The starting design was a 67-residue minibinder with two helices, directed against the ribonuclease VapC from Alphaproteobacteria.

Target sequence: MIIDSSALVAILRAEPGHDRFVRAIANATRRLIAAPTLLETSMVLAGGWQDEILEPFDAFLRTASIETIAFTADHTAIARYAFLRYGKGRHPAALNFGACIAYATARLEAMPLLFKGDHFRLTDIEPAV

Starting design: NKKLKKKRKKIEKRIEYALSLLKKALAKAASGDSGDPETESLIIKLALAILLISIIMLKKVEKEEKN

The two are predicted to dock like this:
């Protein structure tokens, strides 16, 4: 599965329904996050919870065996397509910068996406839950 | 102070959610009814990590309330 920042933030904040995401991660054969998505998640956590959360966040990633993958030029071409088709100001899905990255990662790796909320449900992406 | 008390209550509620996940995973592991014991072991570890993070945040808010 490919993991969006929205799902990780929901998990680490123990938001309502985080148990479904944790179970989906635990049942997955492979768990991938794009390097820019990892950075986005880190910035959201540090801004909301302060820097001291980043060490436990890194420990969580190791425990869950979440692998970081590079975001390449091939991913970027798909992310551009995602913006043009589903982007904010262009389509009801209103994909922002981070969402286009997660979309492209899931499409290029041919894996379902783990996300919270409704934005990706208005696209052709395969949801992991 | 009102903002901090609301933030504390929200974190306390999220600790309840994290505890619920941990309790359910422990019960499945103990009963042997789970389809995969390795999956429940991983969920237990992840639930403990989430709980630890939530406790750190609660202690931080409590410290801010006393200042």

The binder's second helix lay along a largely nonpolar, helical surface of VapC. Its Leu46 met the target's Val22, Phe60, Thr63 and Ala64, its Ile50 met Ile11, Ala14 and Phe60, and its Ile53 met the target's own Ile53 and Pro56. The first helix ran alongside, touching the target between Arg13 and Arg23. Salt bridges joined binder Arg14, Glu40 and Lys60 to target Glu15, Arg23 and Glu52, respectively.

All structures and binding outcomes described here came from a prediction model, and none was measured. Each mutant was made from the best design so far and compared with it.

## Mutant 1

Modeling suggested that, upon T39Q, L42Y and K60R, the binder lost much of its affinity. Binder Thr39 and Leu42 had rested against target Ala26, while Lys60 had paired with Glu52. Larger side chains may have crowded these edges, but no reliable complex emerged to identify the cause.

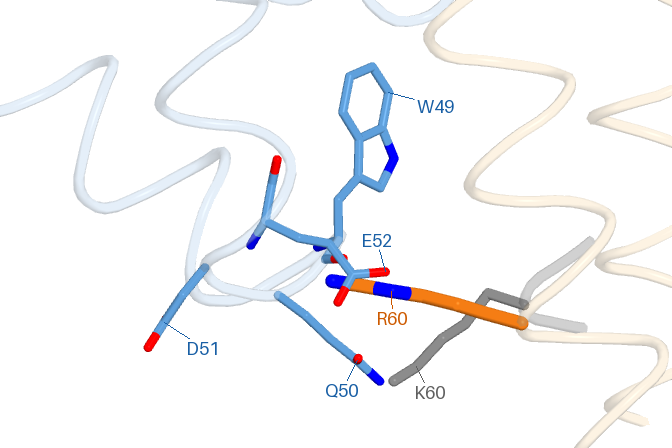
K60R, overlaid on the earlier design's pose near target Gln50 and Glu52, with the old side chain gray, the new one orange and target residues blue. Here and below, any dashes link polar atoms that lie close in one sampled model; the description keeps to bonds found in a majority of the models.

## Mutant 2

The K7E and I53F form was predicted to grip the target about as tightly as the starting design, which was retained. Binder Phe53 reached target Leu12 and Leu45 and still met Ile53, but gave up Pro56. Binder Glu7 only grazed target Trp49. The aromatic ring thus fitted this nonpolar patch without an evident net benefit.

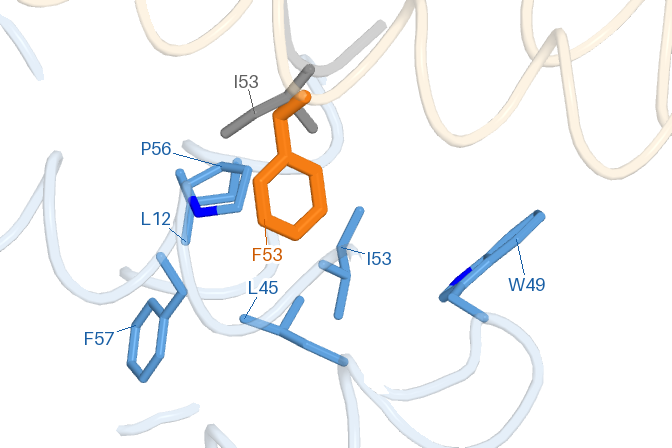
I53F among target Leu12, Leu45, Ile53 and Pro56.

## Mutant 3

With I56M and E64K, the mutant outperformed the starting design in predicted binding and became the best design so far. Binder Ile56 had only brushed the target, whereas the longer, flexible methionine settled against Glu52 and Ile53. Neither residue at binder position 64 made a steady contact, although lysine may have suited the acidic surroundings of target Glu52. Elsewhere, binder Arg14 gained a hydrogen bond to the backbone of target Arg13. The two mutations' contributions could not be separated.

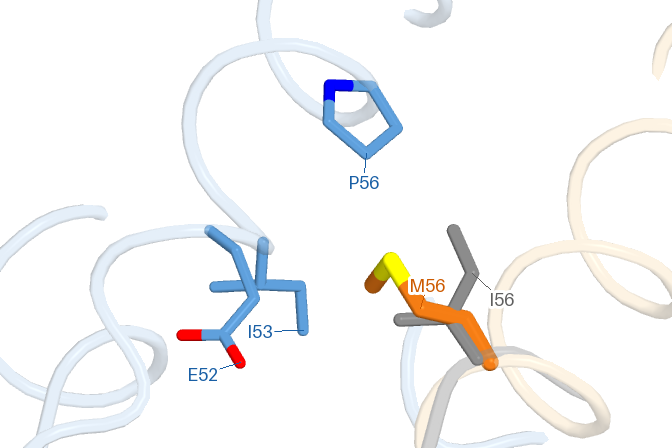
I56M beside target Glu52, Ile53 and Pro56.

## Mutant 4

The combination I53F, M57R and K60L improved predicted affinity, and all three mutations were carried forward. Binder Phe53 kept the isoleucine's contacts with target Ile53 and Pro56 and added Leu12, Leu45 and Phe57. Binder Leu60 gave up lysine's salt bridge and backbone hydrogen bond, lying instead against target Gln50, Glu52 and Ile53. Binder position 57 exchanged target Gln50 for Ile53 and Arg13, despite the like charges of the two arginines, and Lys64 now hydrogen-bonded to the target's Gly48 backbone.

Broader nonpolar burial plausibly explained the gain. Since I53F had brought no improvement in mutant 2, any benefit from it seemed to depend on its neighbors.

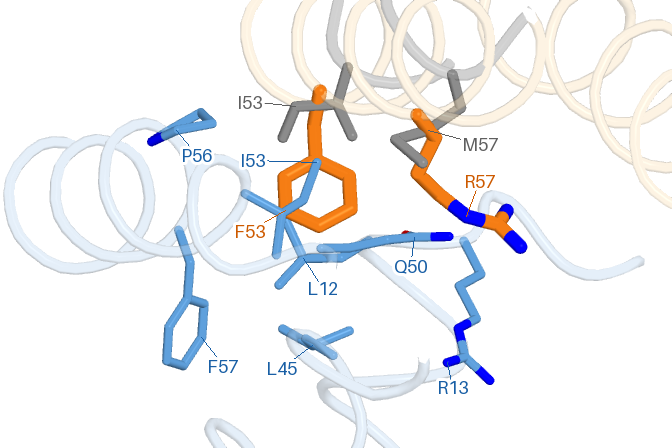
I53F and M57R with target Leu12, Arg13, Leu45, Ile53 and Phe57.

## Mutant 5

Relative to the best design so far, L42N, M56L and K64A weakened the modeled association. Binder Asn42 stayed against target Ala26 and added a hydrogen bond to its backbone, while position 56 moved from target Ile53 to Pro56. Alanine could not reproduce Lys64's hydrogen bond to target Gly48. The whole binder also shifted, so its new hydrogen bonds apparently failed to compensate for the disturbed fit.

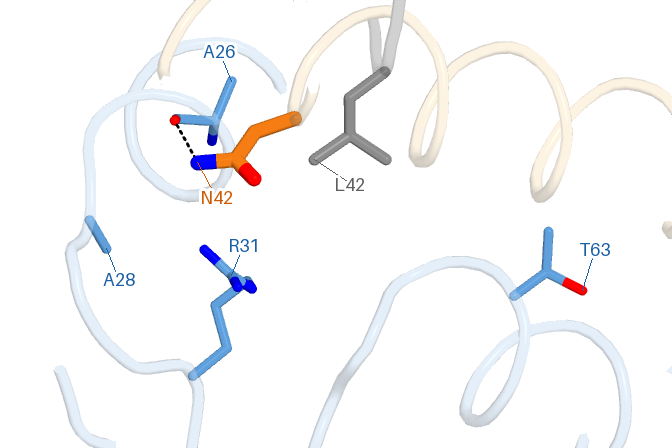
L42N near target Ala26, Arg31 and Thr63.

## Mutant 6

With F53Q and K63Q, predicted binding worsened greatly, and the binder found no dependable position. Binder Lys63 had hardly reached target Glu52, whereas Phe53 had occupied the nonpolar patch around Leu12, Leu45 and Phe57. The likelier culprit was therefore Gln53, whose amide would have few hydrogen-bonding partners there.

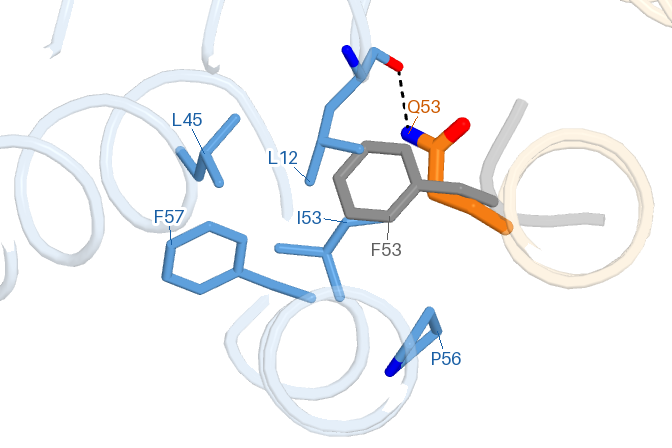
F53Q with target Leu12, Leu45, Ile53, Pro56 and Phe57.

## Mutant 7

Upon K28R, F53I and L60E, the modeled binder lost a great deal of affinity, leaving its placement unresolved. Binder Arg28 preserved a positive charge that had faced target Arg23, and Glu60 introduced a negative charge where leucine had touched target Glu52. Isoleucine had served at binder position 53 in earlier designs, so the smaller side chain probably hurt, if at all, in combination with other changes.

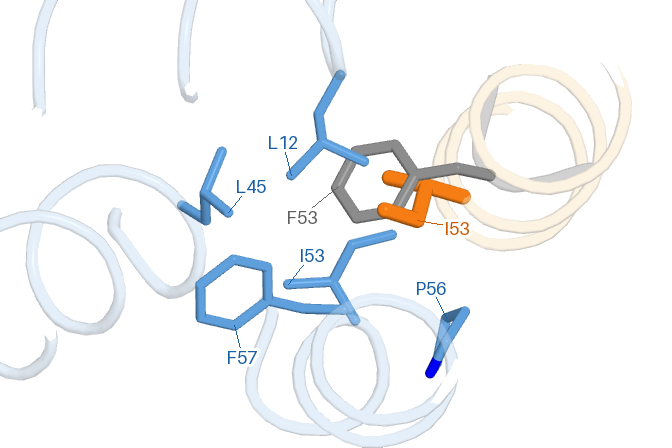
F53I, overlaid on the earlier design's pose near target Leu12, Leu45 and Phe57.

## Mutant 8

The R14Q, K28E and R57N form was expected to grip the target about as firmly as before, and was not adopted. Binder Glu28 turned a repulsion from target Arg23 into a salt bridge, and Asn57 replaced an approach to Arg13 with a hydrogen bond to Gln50. However, binder Gln14 lost arginine's backbone hydrogen bond and its contacts with target Ala14 and Glu15. These gains and losses may have canceled.

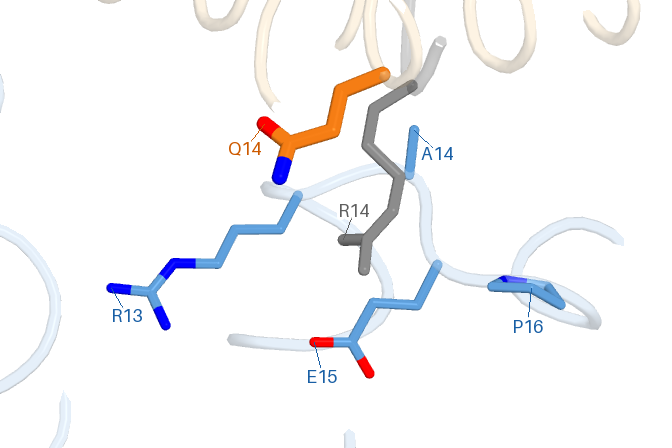
R14Q beside target Arg13, Ala14, Glu15 and Pro16.

## Mutant 9

With K45N, L46T and L60M, the mutant fell far behind the best design so far in predicted binding. Binder Thr46, shorter and more polar than leucine, kept target Val22 and Phe60 but lost Thr63 and Ala64. Binder Asn45 moved against target Thr63, Met60 traded target Glu52 for Trp49, and the binder changed position. Underfilling the leucine's site was a plausible cause, though it was not tested alone.

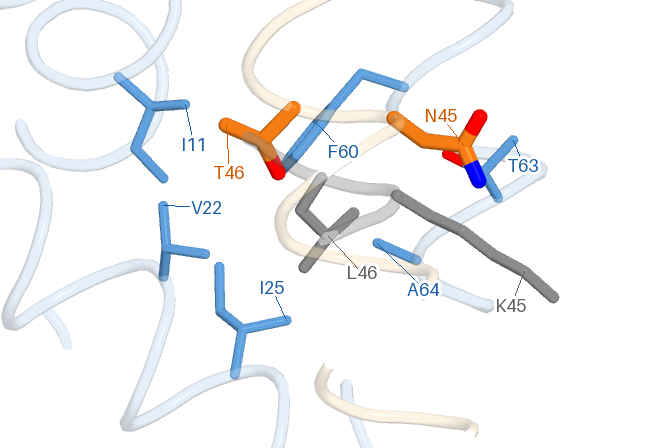
L46T and K45N near target Val22, Phe60, Thr63 and Ala64.

## Mutant 10

R14L, L46P and K63I sharply weakened predicted affinity, and no credible complex was obtained. Proline lacks a backbone NH and probably distorted the binder's second helix just where Leu46 had met target Val22 and Phe60. Binder Leu14 also lacked the polar group that had bonded to target Arg13, while Lys63 had offered little contact to lose.

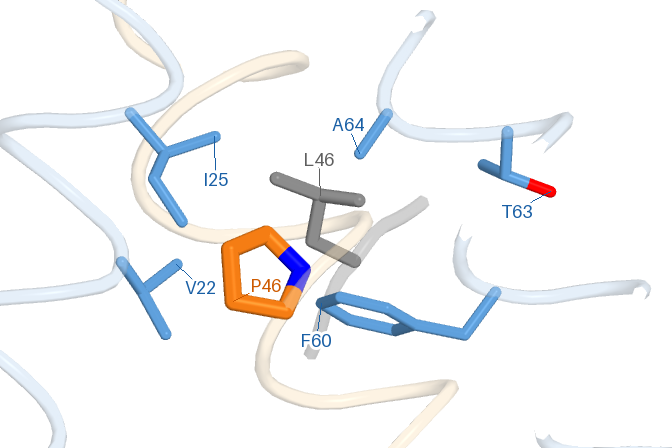
L46P, overlaid on the earlier design's pose near target Val22, Phe60 and Ala64.

## Mutant 11

Relative to the best design so far, I43L, I50M and F53D greatly weakened the modeled association, leaving no trustworthy pose. The first two mutations reshaped nonpolar side chains that had faced target Ala26 and Ile11, respectively. The third put a charge where the binder's phenylalanine had been buried. Stripping water from that carboxylate would be costly, making it the leading suspect.

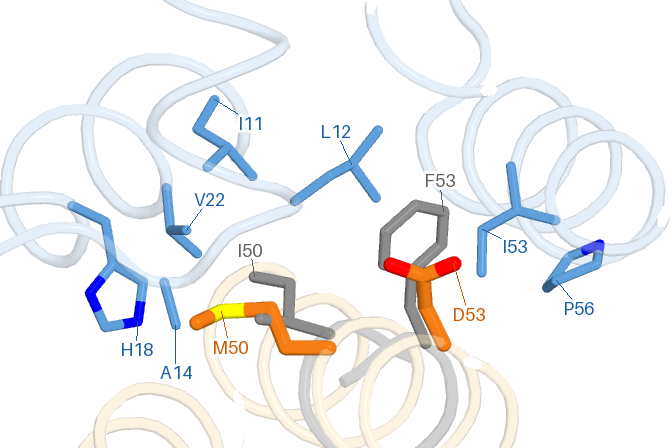
F53D and I50M, overlaid on the earlier design's pose near target Ile11, Leu12 and Ile53.

## Mutant 12

With E40Q and K63E, predicted binding roughly held, and the best design so far stood. Binder Glu40 by now only skimmed target Arg23, and glutamine made no steady contact. Binder Glu63 brought a like charge near target Glu52, suggesting that this exposed edge tolerated some repulsion.

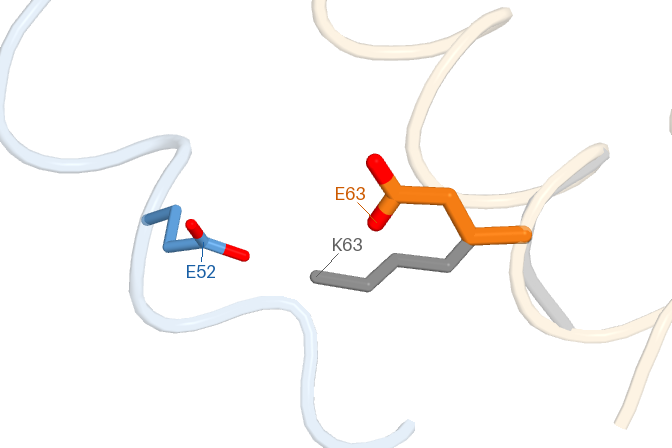
K63E near target Glu52.

## Mutant 13

Modeling indicated that, upon E40R and R57Y, the binder lost much of its affinity and had no well-defined pose. Binder Arg40 could have repelled target Arg23, and a rigid tyrosine may have fitted poorly where Arg57 had lain against target Arg13 and Ile53. Both explanations remained tentative.

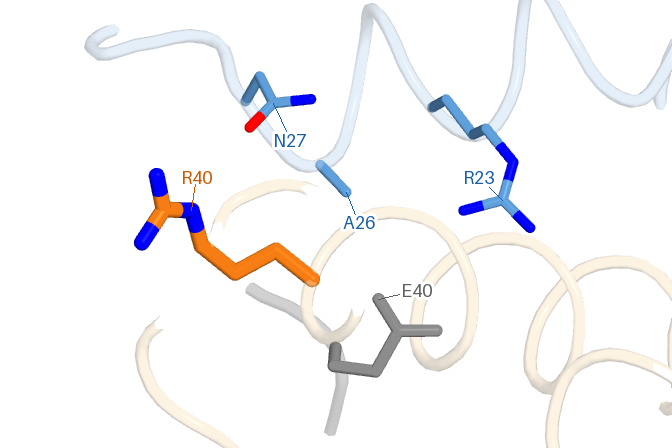
E40R, overlaid on the earlier design's pose near target Arg23, Ala26 and Asn27.

## Mutant 14

The K28E, I50V and K63I form was computed to grip the target about equally well, and was not kept. Binder Glu28 again paired with target Arg23, and Ile63 made no steady contact. The smaller binder Val50 retained target Ile11 and reached Ala14, but lost His18 and Phe60. Looser packing may have offset the salt bridge.

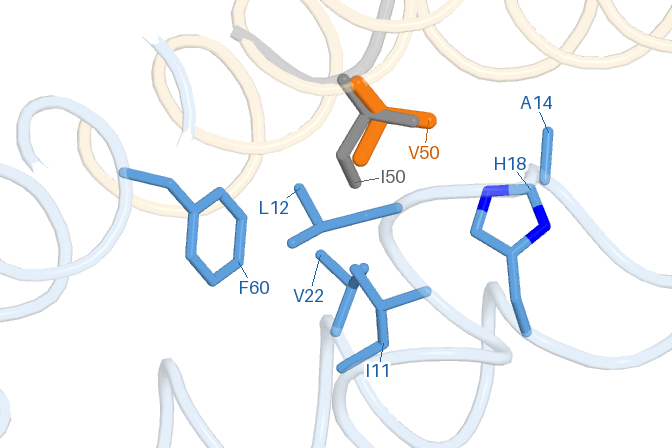
I50V among target Ile11, Ala14, His18 and Phe60.

## Mutant 15

With Y17D and I50L, the best design so far remained ahead, as the mutant was predicted to bind less well. Binder Tyr17 had covered target Pro16, whereas aspartate only brushed Ala14 and His18. Binder Leu50 kept target Ile11 and Phe60 but exchanged His18 for Leu12, and Arg14 lost its backbone hydrogen bond. Either the missing ring or the altered branching could have been responsible.

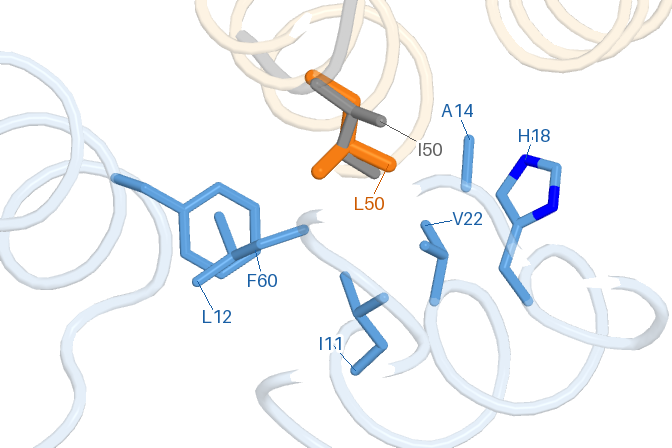
I50L among target Ile11, Leu12, His18 and Phe60.

## Mutant 16

L42F and A49G left predicted affinity essentially unchanged and were not adopted. Binder Phe42 extended beyond target Ala26 to Arg31 and Ala64, but Thr39 lost its contacts with target Ala26 and Asn27. Binder Gly49, like alanine, scarcely met target Phe60. The ring's accommodation suggested that bulk at position 42 did not alone explain mutant 1.

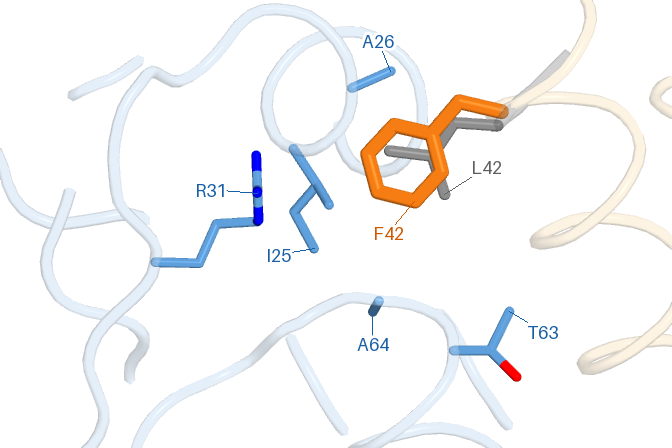
L42F near target Ala26, Arg31 and Ala64.

## What the target favored

The best design overall was mutant 4, which carried I53F, I56M, M57R, K60L and E64K. It had a confidently modeled interface and was predicted to bind better than the starting design.

Final design: NKKLKKKRKKIEKRIEYALSLLKKALAKAASGDSGDPETESLIIKLALAILLFSIMRLKLVEKKEKN

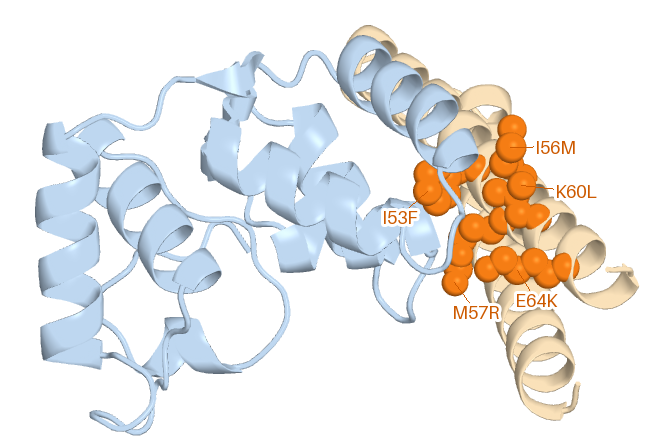
The whole final complex, with the target pale blue, the binder pale orange and side chains that differ from the start as orange spheres.

Although mutations were always tested in groups, the predictions favored a nonpolar stripe along the binder's second helix: leucine at 46 against target Val22 and Phe60, isoleucine or valine at 50 against Ile11, and phenylalanine at 53 against Leu12, Leu45 and Phe57. Met56, Arg57 and Leu60 extended this surface around target Ile53, with Lys64 reaching the Gly48 backbone. On the first helix, Tyr17 covered target Pro16 and Leu21 met Val22.

The predictions argued against polar or charged residues at binder position 53, threonine or proline at 46 and, less certainly, aspartate at 17 or added like charges from positions 40 and 60. Peripheral positions 28 and 63 tolerated charge reversal, but mutants that gained a salt bridge to target Arg23 showed no net predicted benefit. Well-fitted nonpolar packing appeared to matter most.